Designing an antibody Fv against a RelE/ParE family toxin

How does an antibody grip a surface that is both charged and greasy? That is the problem posed by this type II toxin-antitoxin system RelE/ParE family toxin from Flavobacterium sp. Its largely helical site sets acids and bases beside aromatic rings, and burying a charge without a partner is costly. Every structure here is predicted, and every verdict on binding is computed from those models rather than measured.

The target sequence is: MKATFRISAKAREDIDTIWRYTFENWSLNQANYYYRLLFQEINPIVSDVNCGKDIGFIKPGYRQFKVKSHLIIYRIAEDGIVEVIRVLHQMMDISNQI

The starting Fv, which the calculation cannot place reliably on the toxin, is: VH: EVQLQQSGAELVKPGASVKLSCTASGFTITYDWMHWVKQRPEQGLEWIGRIDPRNGKTKYDPKFQGKATITADTSSNTAYLQLSSLTSEDTAVYYCARGVFLSYWGQGTTLTVSS VL: DIVLTQSQKFMSTSVGDRVSVTCKASQNTEVPTAWYQQKPGQSPKALIYSMLFRNSGVPDRFTGSGSGTDFTLTISNVQSEDLAEYFCQQLGDNSTTFGGGTKLEIK

In silico complex, binder last:
């Protein structure tokens, strides 16, 4: 199944930052590996949009899904497509980031 | 909104040098890598190099080593491309772009090298 | 260095068709592939981020696929505004590489 989701401009920036951090502190191979892992772990979200933890108490309609040390913050858009809003380090305060 | 505004068209003589600029708005250039890309008429895209404006570190395609110099001035939120020893092969449109995967592009600067 | 080859320099299609633009890497580096659209007289626009993700504002009819050394941008239900040149791109260790481009003509 091909991916049927969108990624926000801010989430793209988050992923670029993670890739760059991993490249600078580890290696190109590790940066590419973690980058692919993040995208592979979106497949469960697309298959079952309710698989992530409901964080509606922070912002209605939003969910989070953990991948290693990061959280994929997403929602279901009005057209039914999964929209990845942010990719945040698990130690971040989500409420200040969304 | 994120925007990259490039300097205007340049007409220069062979052997000269030129410095092209790319000014960011809607973000601080230290946030991400800044790239320069060359496109000759009726040809594809050639990556020139990139700069990390946080520390000034650059990387260049080997074809542009010695030809191109990329710098950044964080106080003016501007990246620069300097091209030296210009020839007719340097006639092209030059783009700046932001991001690991060049997600945001400037409008391009036309450089013409002519006697 | 990685070389990206787009074997079809020029393609013609009609509104409503499905077309596939191909890109082949000279070696498998497991590096994500991106796709760019350049309409006449405009700068490139990022379409597909990391092989699979459409950038914000890109229609659903643009999809990316592929693995190993073979990558494809598929445009379903082609529209007249899709007249453009399409480039693939990969990020290398110390460089970024673009394919040679594929010009799509709409009849």
């Amino acid at each position: 199944m091909k991916a049927t989701f969108r990624i926000s401009a801010k989430a793209r920036e988050d992923i670029d930052t993670i890739w760059r951090y991993t490249f600078e502190n580890w290696s190109l191979n590790q940066a590419n590996y973690y980058y692919r892992l993040l995208f592979q772990e979106i497949n469960p979200i697309v298959s079952d949009v309710n698989c992530g933890k409901d964080i509606g108490f922070i912002k209605p309609g939003y969910r989070q899904f953990k991948v290693k040390s990061h959280l994929i913050i997403y929602r279901i858009a009005e057209d039914g497509i999964v929209e990845v809003i942010r990719v945040l380090h698990q130690m971040m305060d989500i409420s200040n980031q969304i | 909104e994120v925007q990259l505004q490039q300097s205007g068209a340049e007409l220069v003589k062979p052997g000269a040098s030129v410095k092209l600029s790319c000014t960011a708005s809607g973000f601080t250039i230290t946030y991400d890598w800044m790239h320069w890309v060359k496109q000759r008429p009726e040809q594809g895209l050639e990556w020139i190099g990139r700069i990390d404006p946080r520390n000034g570190k650059t990387k260049y395609d080997p074809k542009f080593q010695g030809k191109a110099t990329i710098t950044a001035d964080t106080s003016s939120n501007t990246a620069y491309l300097q091209l030296s020893s210009l020839t007719s092969e340097d006639t092209a449109v030059y783009y700046c772009a932001r991001g690991v995967f060049l997600s945001y592009w400037g409008q391009g600067t036309t450089l013409t090298v002519s006697s | 260095d990685i070389v990206l080859t787009q074997s079809q320099k020029f393609m013609s299609t009609s509104v409503g068709d499905r077309v596939s633009v191909t890109c082949k890497a000279s070696q498998n580096t497991e590096v994500p592939t991106a796709w760019y659209q350049q309409k006449p007289g405009q700068s490139p626009k990022a379409l597909i981020y990391s092989m699979l993700f459409r950038n914000s504002g890109v229609p659903d009819r643009f999809t990316g696929s592929g693995s190993g050394t073979d990558f494809t941008l598929t445009i379903s239900n082609v529209q007249s505004e899709d007249l453009a040149e399409y480039f693939c791109q990969q990020l290398g260790d110390n460089s970024t590489t673009f394919g040679g481009g594929t010009k799509l003509e709409i009849k």

H: and L: mark the antibody's heavy and light chains, each numbered sequentially, and unprefixed residues belong to the target. Each candidate is built on the template, the best design so far, and compared with it.

1. L:P32R + L:S50V + L:N55F is disfavored by the calculation. These mutations add a positive charge to CDR-L1 and hydrophobic side chains to CDR-L2. Neither design settles into a dependable pose, so contacts cannot explain the difference, and we keep the starting template.

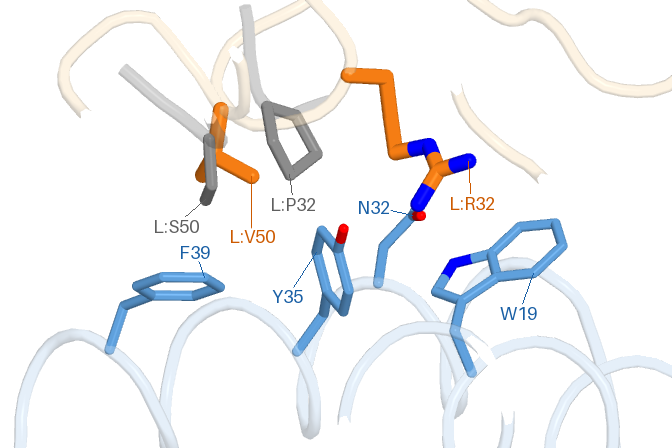
L:P32R + L:S50V with target W19, N32, Y35 and F39, showing old side chains in gray, new ones in orange and target residues in blue. Each close-up shows one of several predicted models, with close polar atoms joined by dashes; the text follows the consensus of the predictions, so the two can differ.

2. H:V100P is favored and becomes the template. A credible pose now appears, with this CDR-H3 proline resting against D16 and W19. Proline restricts the backbone and sits well against aromatic rings, so it may both shape the loop and suit the tryptophan.

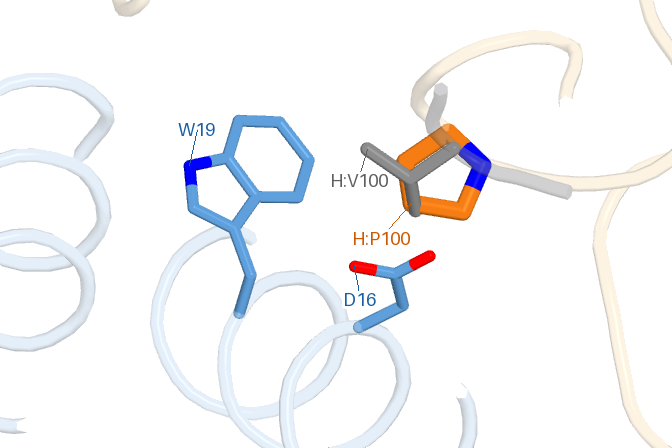
H:V100P with target D16 and W19.

3. H:W33L + H:S103L + L:S50T is strongly disfavored, and we discard it. In the template, H:W33 in CDR-H1 lies across W19, R20 and F23 and hydrogen-bonds to E24, while H:S103 grazes D16 and L:S50 meets Y35 and F39. The candidate has no reliable pose. Losing the broad indole is a plausible cause, though it is not tested alone.

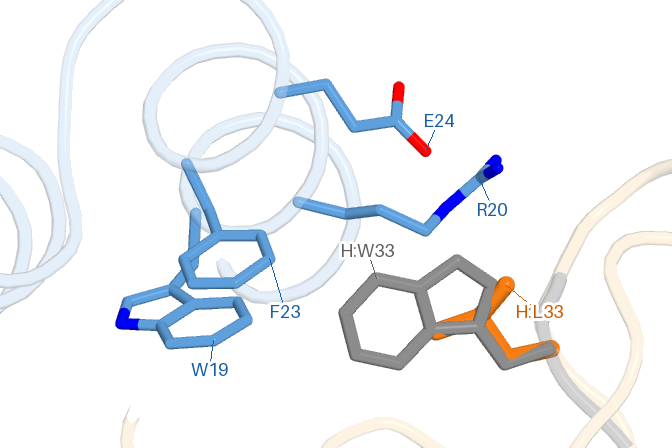
H:W33L, laid onto the earlier design's pose, with target W19, R20, F23 and E24.

4. With H:R50N + L:S50T, the calculation favors the existing template. H:R50 in CDR-H2 only brushes F23, and asparagine makes no lasting contact. The light-chain threonine keeps Y35 but loses F39, as does neighboring L:Y49. Poorer coverage of that ring may be the cost.

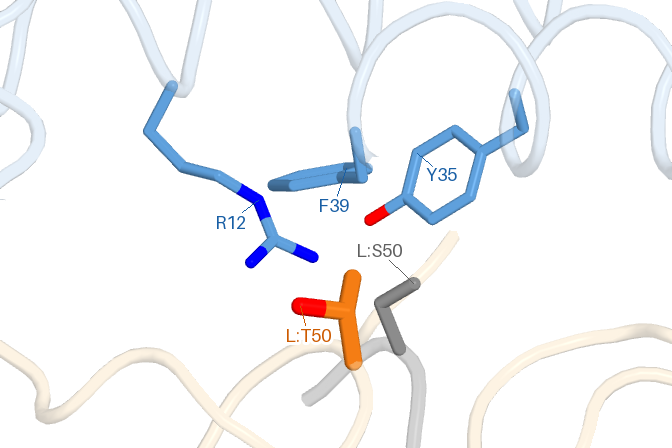
L:S50T with target R12, Y35 and F39.

5. L:V31L + L:S56P is neither favored nor disfavored, so the template stays. The CDR-L2 proline reaches I7 and A9, which serine did not, and L:Y49 gains Y35. But leucine in CDR-L1 only skims L28 and N32, where valine sat against N32, and L:E30 loses its salt bridge to R36. Gains and losses may cancel.

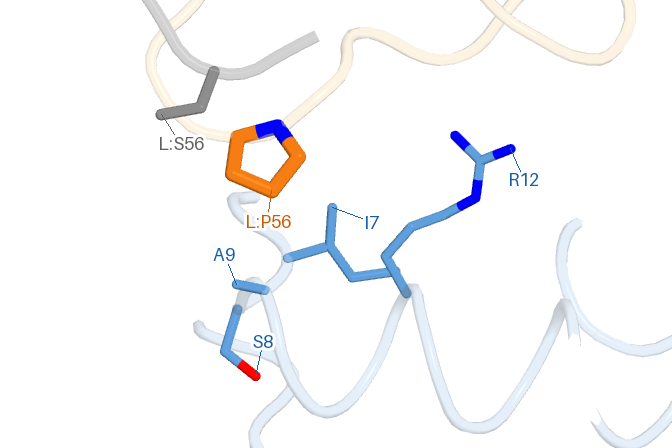
L:S56P with target I7, S8, A9 and R12.

6. L:N55Y + L:L91V is strongly favored, and both mutations carry forward. In CDR-L2, a hydrogen bond to R12 gives way to a tyrosine lying against it, and aromatic faces are good partners for arginine. In CDR-L3, the smaller valine keeps leucine's contact with W19, perhaps with less crowding. We cannot divide the credit.

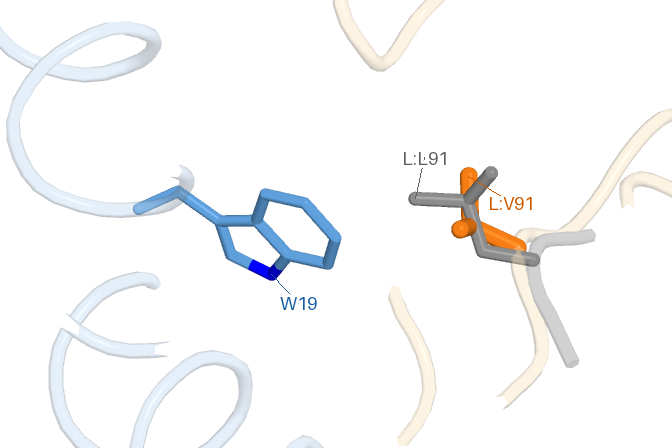
L:L91V with target W19.

7. H:D32L + H:R54K is heavily disfavored and is dropped. Two salt bridges go, from H:D32 in CDR-H1 to R20 and from H:R54 in CDR-H2 to E24. Leucine lies against D16 and T17, and lysine against the like-charged R20. H:D52 picks up R20 and H:R98 switches from E13 to D16, but this rearrangement apparently does not compensate.

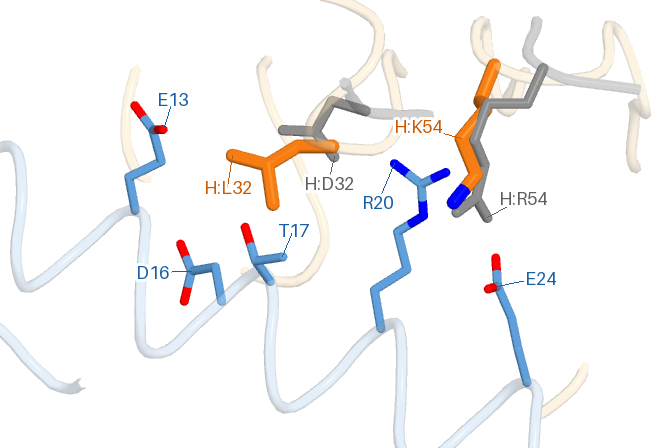
H:D32L + H:R54K with target E13, D16, T17, R20 and E24.

8. H:D32L alone is also disfavored, though less severely, and the template stands. Leucine again trades the R20 salt bridge for contact with D16 and T17. H:D52 and the H:T30 backbone engage R20, but H:R98 loses E13 and H:W33 loses E24. In this background, the acid appears to support the better polar network.

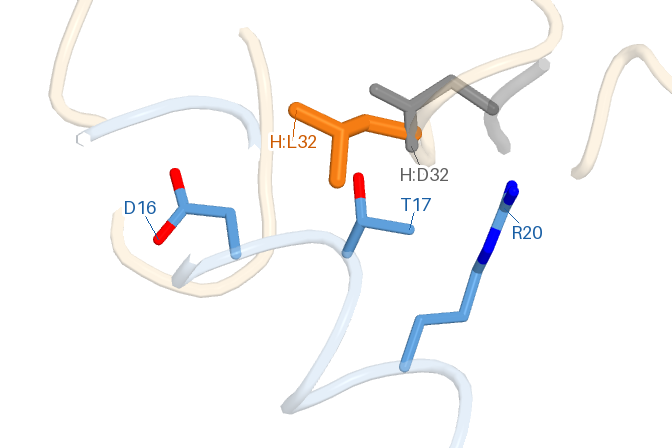
H:D32L with target D16, T17 and R20.

9. For H:F101V + L:F53W + L:D93F, the calculation is strongly unfavorable, and nothing is kept. The template's H:F101 in CDR-H3 spans D16, W19 and Y35, L:F53 in CDR-L2 meets F5 and F39, and L:D93 in CDR-L3 touches L28. Shrinking the first and enlarging the others leaves no trustworthy pose, so we cannot single out a cause.

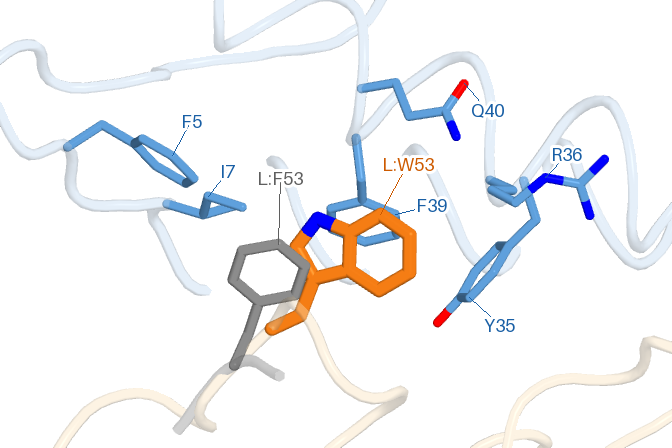
L:F53W, laid onto the earlier design's pose, with target F5, I7, Y35, R36, F39 and Q40.

10. H:S103Y + L:D93H is sharply disfavored, leaving the template unchanged. The CDR-H3 serine hydrogen-bonds to R12, whereas tyrosine merely leans on it. Histidine only grazes F23 and L28, loosening the aspartate's contact with L28. Either loss could matter, and a ring beside R12 evidently guarantees nothing.

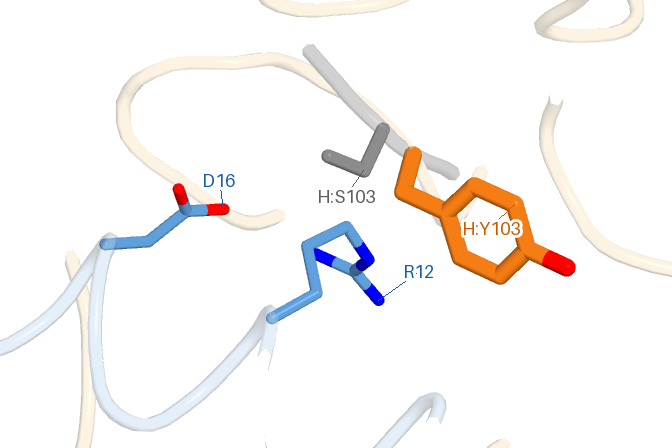
H:S103Y with target R12 and D16.

11. L:G92A adds just a methyl group, yet it is strongly disfavored and is set aside. The CDR-L3 glycine lightly touches F23 and L28, and alanine keeps only L28. Hydrogen bonds from H:S103 to R12 and H:W33 to E24 also vanish. The loop may need glycine's backbone freedom or small size, though the contacts do not settle this.

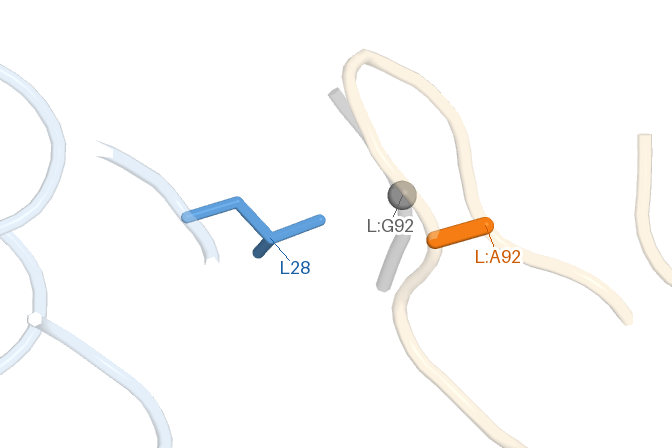
L:G92A with target L28.

12. H:P100N + H:F101M + L:Y49W is disfavored by a wide margin, so we retain the template. Asparagine keeps W19 and hydrogen-bonds to the D16 backbone, and the framework tryptophan adds I7 to tyrosine's R12 and F39. Methionine, however, holds none of phenylalanine's contacts, and L:P32 leaves N32. Losing the ring beside W19 and Y35 is a likely contributor.

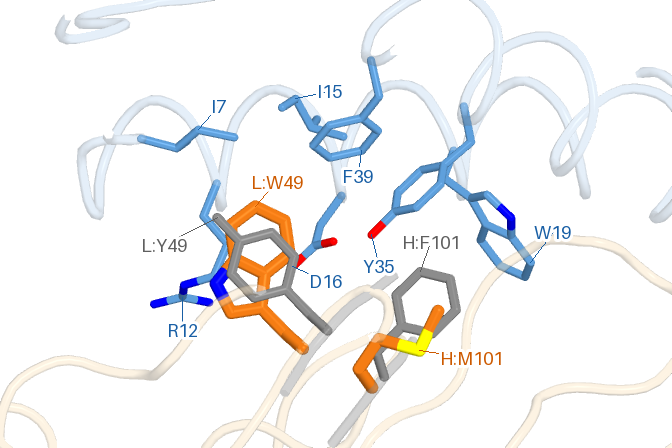
L:Y49W + H:F101M with target I7, R12, I15, D16, W19, Y35 and F39.

13. The pair H:P100E + L:F53I is strongly disfavored and goes no further. The pose becomes uncertain. Glutamate would put an acid near D16 where proline sat, and isoleucine removes the ring that met F5 and F39. Either could be responsible.

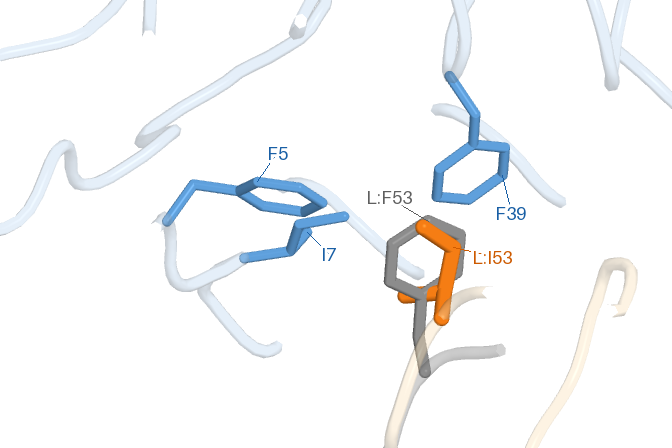
L:F53I with target F5, I7 and F39.

14. H:Y31F + L:Y55R is disfavored, and the template holds. In CDR-H1, phenylalanine preserves the backbone hydrogen bond to R20 and adds contact with E13. The new arginine fails to replace tyrosine against R12, perhaps because like charges repel. H:Y104 also loses its hydrogen bond to E13.

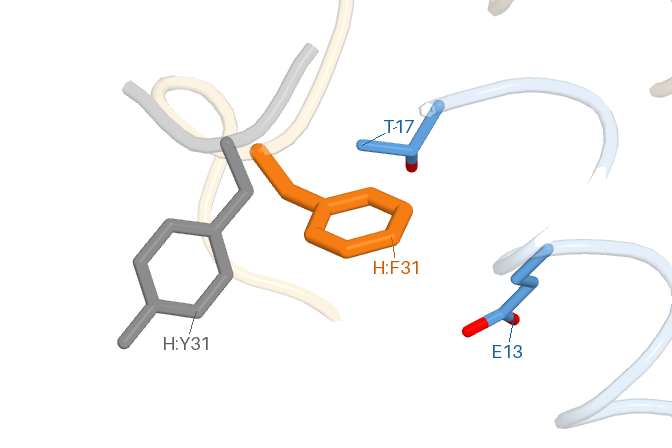
H:Y31F with target E13 and T17.

15. L:T29E leaves the calculation essentially indifferent and is not adopted. Neither side chain at this CDR-L1 position engages the target consistently. H:W33 loses E24 and H:F101 loses D16 without evident penalty, which cautions us against blaming those contacts in other candidates.

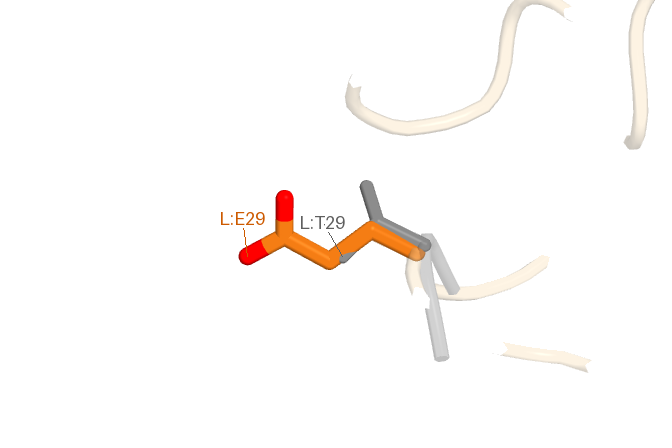
L:T29E, with no target residue close enough to draw.

16. H:D32S + H:D52L + H:P100A is heavily disfavored and is not kept. It removes the acid paired with R20, a CDR-H2 acid uncomfortably near E24, and the proline against D16 and W19. No dependable pose remains. Any relief of repulsion may be outweighed by losing the proline and both potential partners for R20.

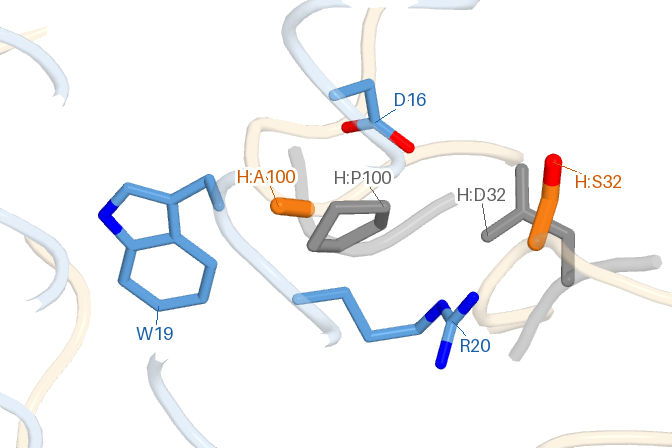
H:P100A + H:D32S with target D16, W19 and R20.

17. H:D32L + H:S103D + L:Y49L is favored and becomes the template. H:D103 turns serine's hydrogen bond with R12 into a salt bridge, despite nearby D16. The framework leucine meets Y35, where tyrosine met R12 and F39. H:L32 touches D16 and holds R20 through its backbone, while H:D52 takes over that salt bridge. Since H:D32L alone was disfavored, the gain presumably depends on one or both companions.

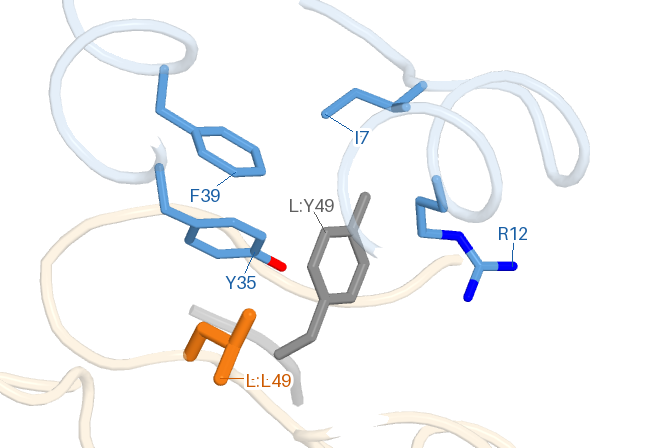
L:Y49L with target I7, R12, Y35 and F39.

18. H:R54K makes no appreciable difference to the calculation, so arginine stays. Lysine gives up the E24 salt bridge and only brushes R20, while H:D52 gains contact with R20. The lost attraction may be offset by less repulsion from R20, a milder result than candidate 7 suggested in its different background.

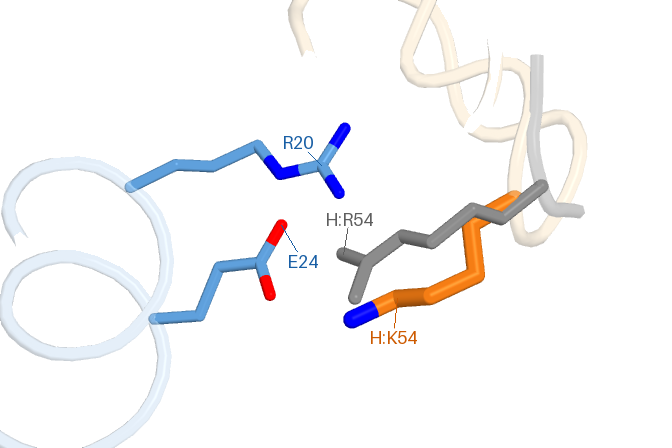
H:R54K with target R20 and E24.

The best design overall is candidate 17, carrying H:D32L + H:V100P + H:S103D + L:Y49L + L:N55Y + L:L91V. It is strongly favored over the start, and its interface is predicted with confidence.

Its sequence is: VH: EVQLQQSGAELVKPGASVKLSCTASGFTITYLWMHWVKQRPEQGLEWIGRIDPRNGKTKYDPKFQGKATITADTSSNTAYLQLSSLTSEDTAVYYCARGPFLDYWGQGTTLTVSS VL: DIVLTQSQKFMSTSVGDRVSVTCKASQNTEVPTAWYQQKPGQSPKALILSMLFRYSGVPDRFTGSGSGTDFTLTISNVQSEDLAEYFCQQVGDNSTTFGGGTKLEIK

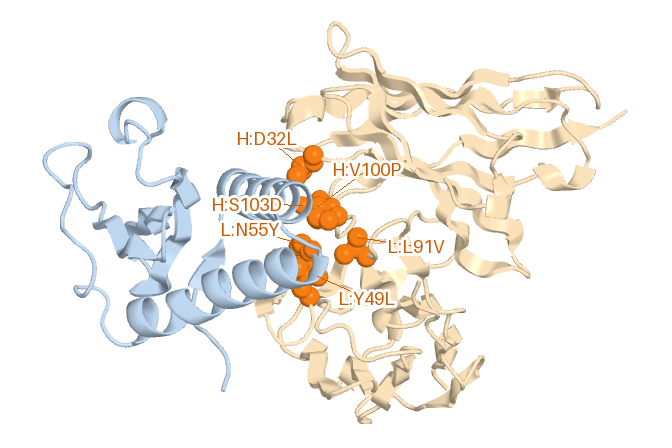
The whole final complex, with the target pale blue, the binder pale orange and side chains that differ from the start as orange spheres.

So what does this target want? The predictions favor nonpolar cover for its rings. H:W33, H:P100, H:F101 and L:V91 surround W19, while L:L49, L:L52 and L:F53 share the patch formed by F5, Y35 and F39. Proline at H:100 and glycine at L:92 have the clearest individual support, since most other mutations came in groups.

Around those rings, the predictions favor matched polar partners. R12 takes an acid at H:103 and a tyrosine at L:55. R20 takes an acid at H:52 and backbone hydrogen bonds from H:30 to H:32, and E13 pairs with H:R98. At H:54, either arginine or lysine serves in the final background.

The calculations argue against adding a side chain at L:92 or swapping the acid at H:32 for leucine on its own. More tentatively, avoid replacing H:W33, H:P100, H:F101 or L:F53, putting bulky side chains at H:103, or facing R12 with a positive charge at L:55.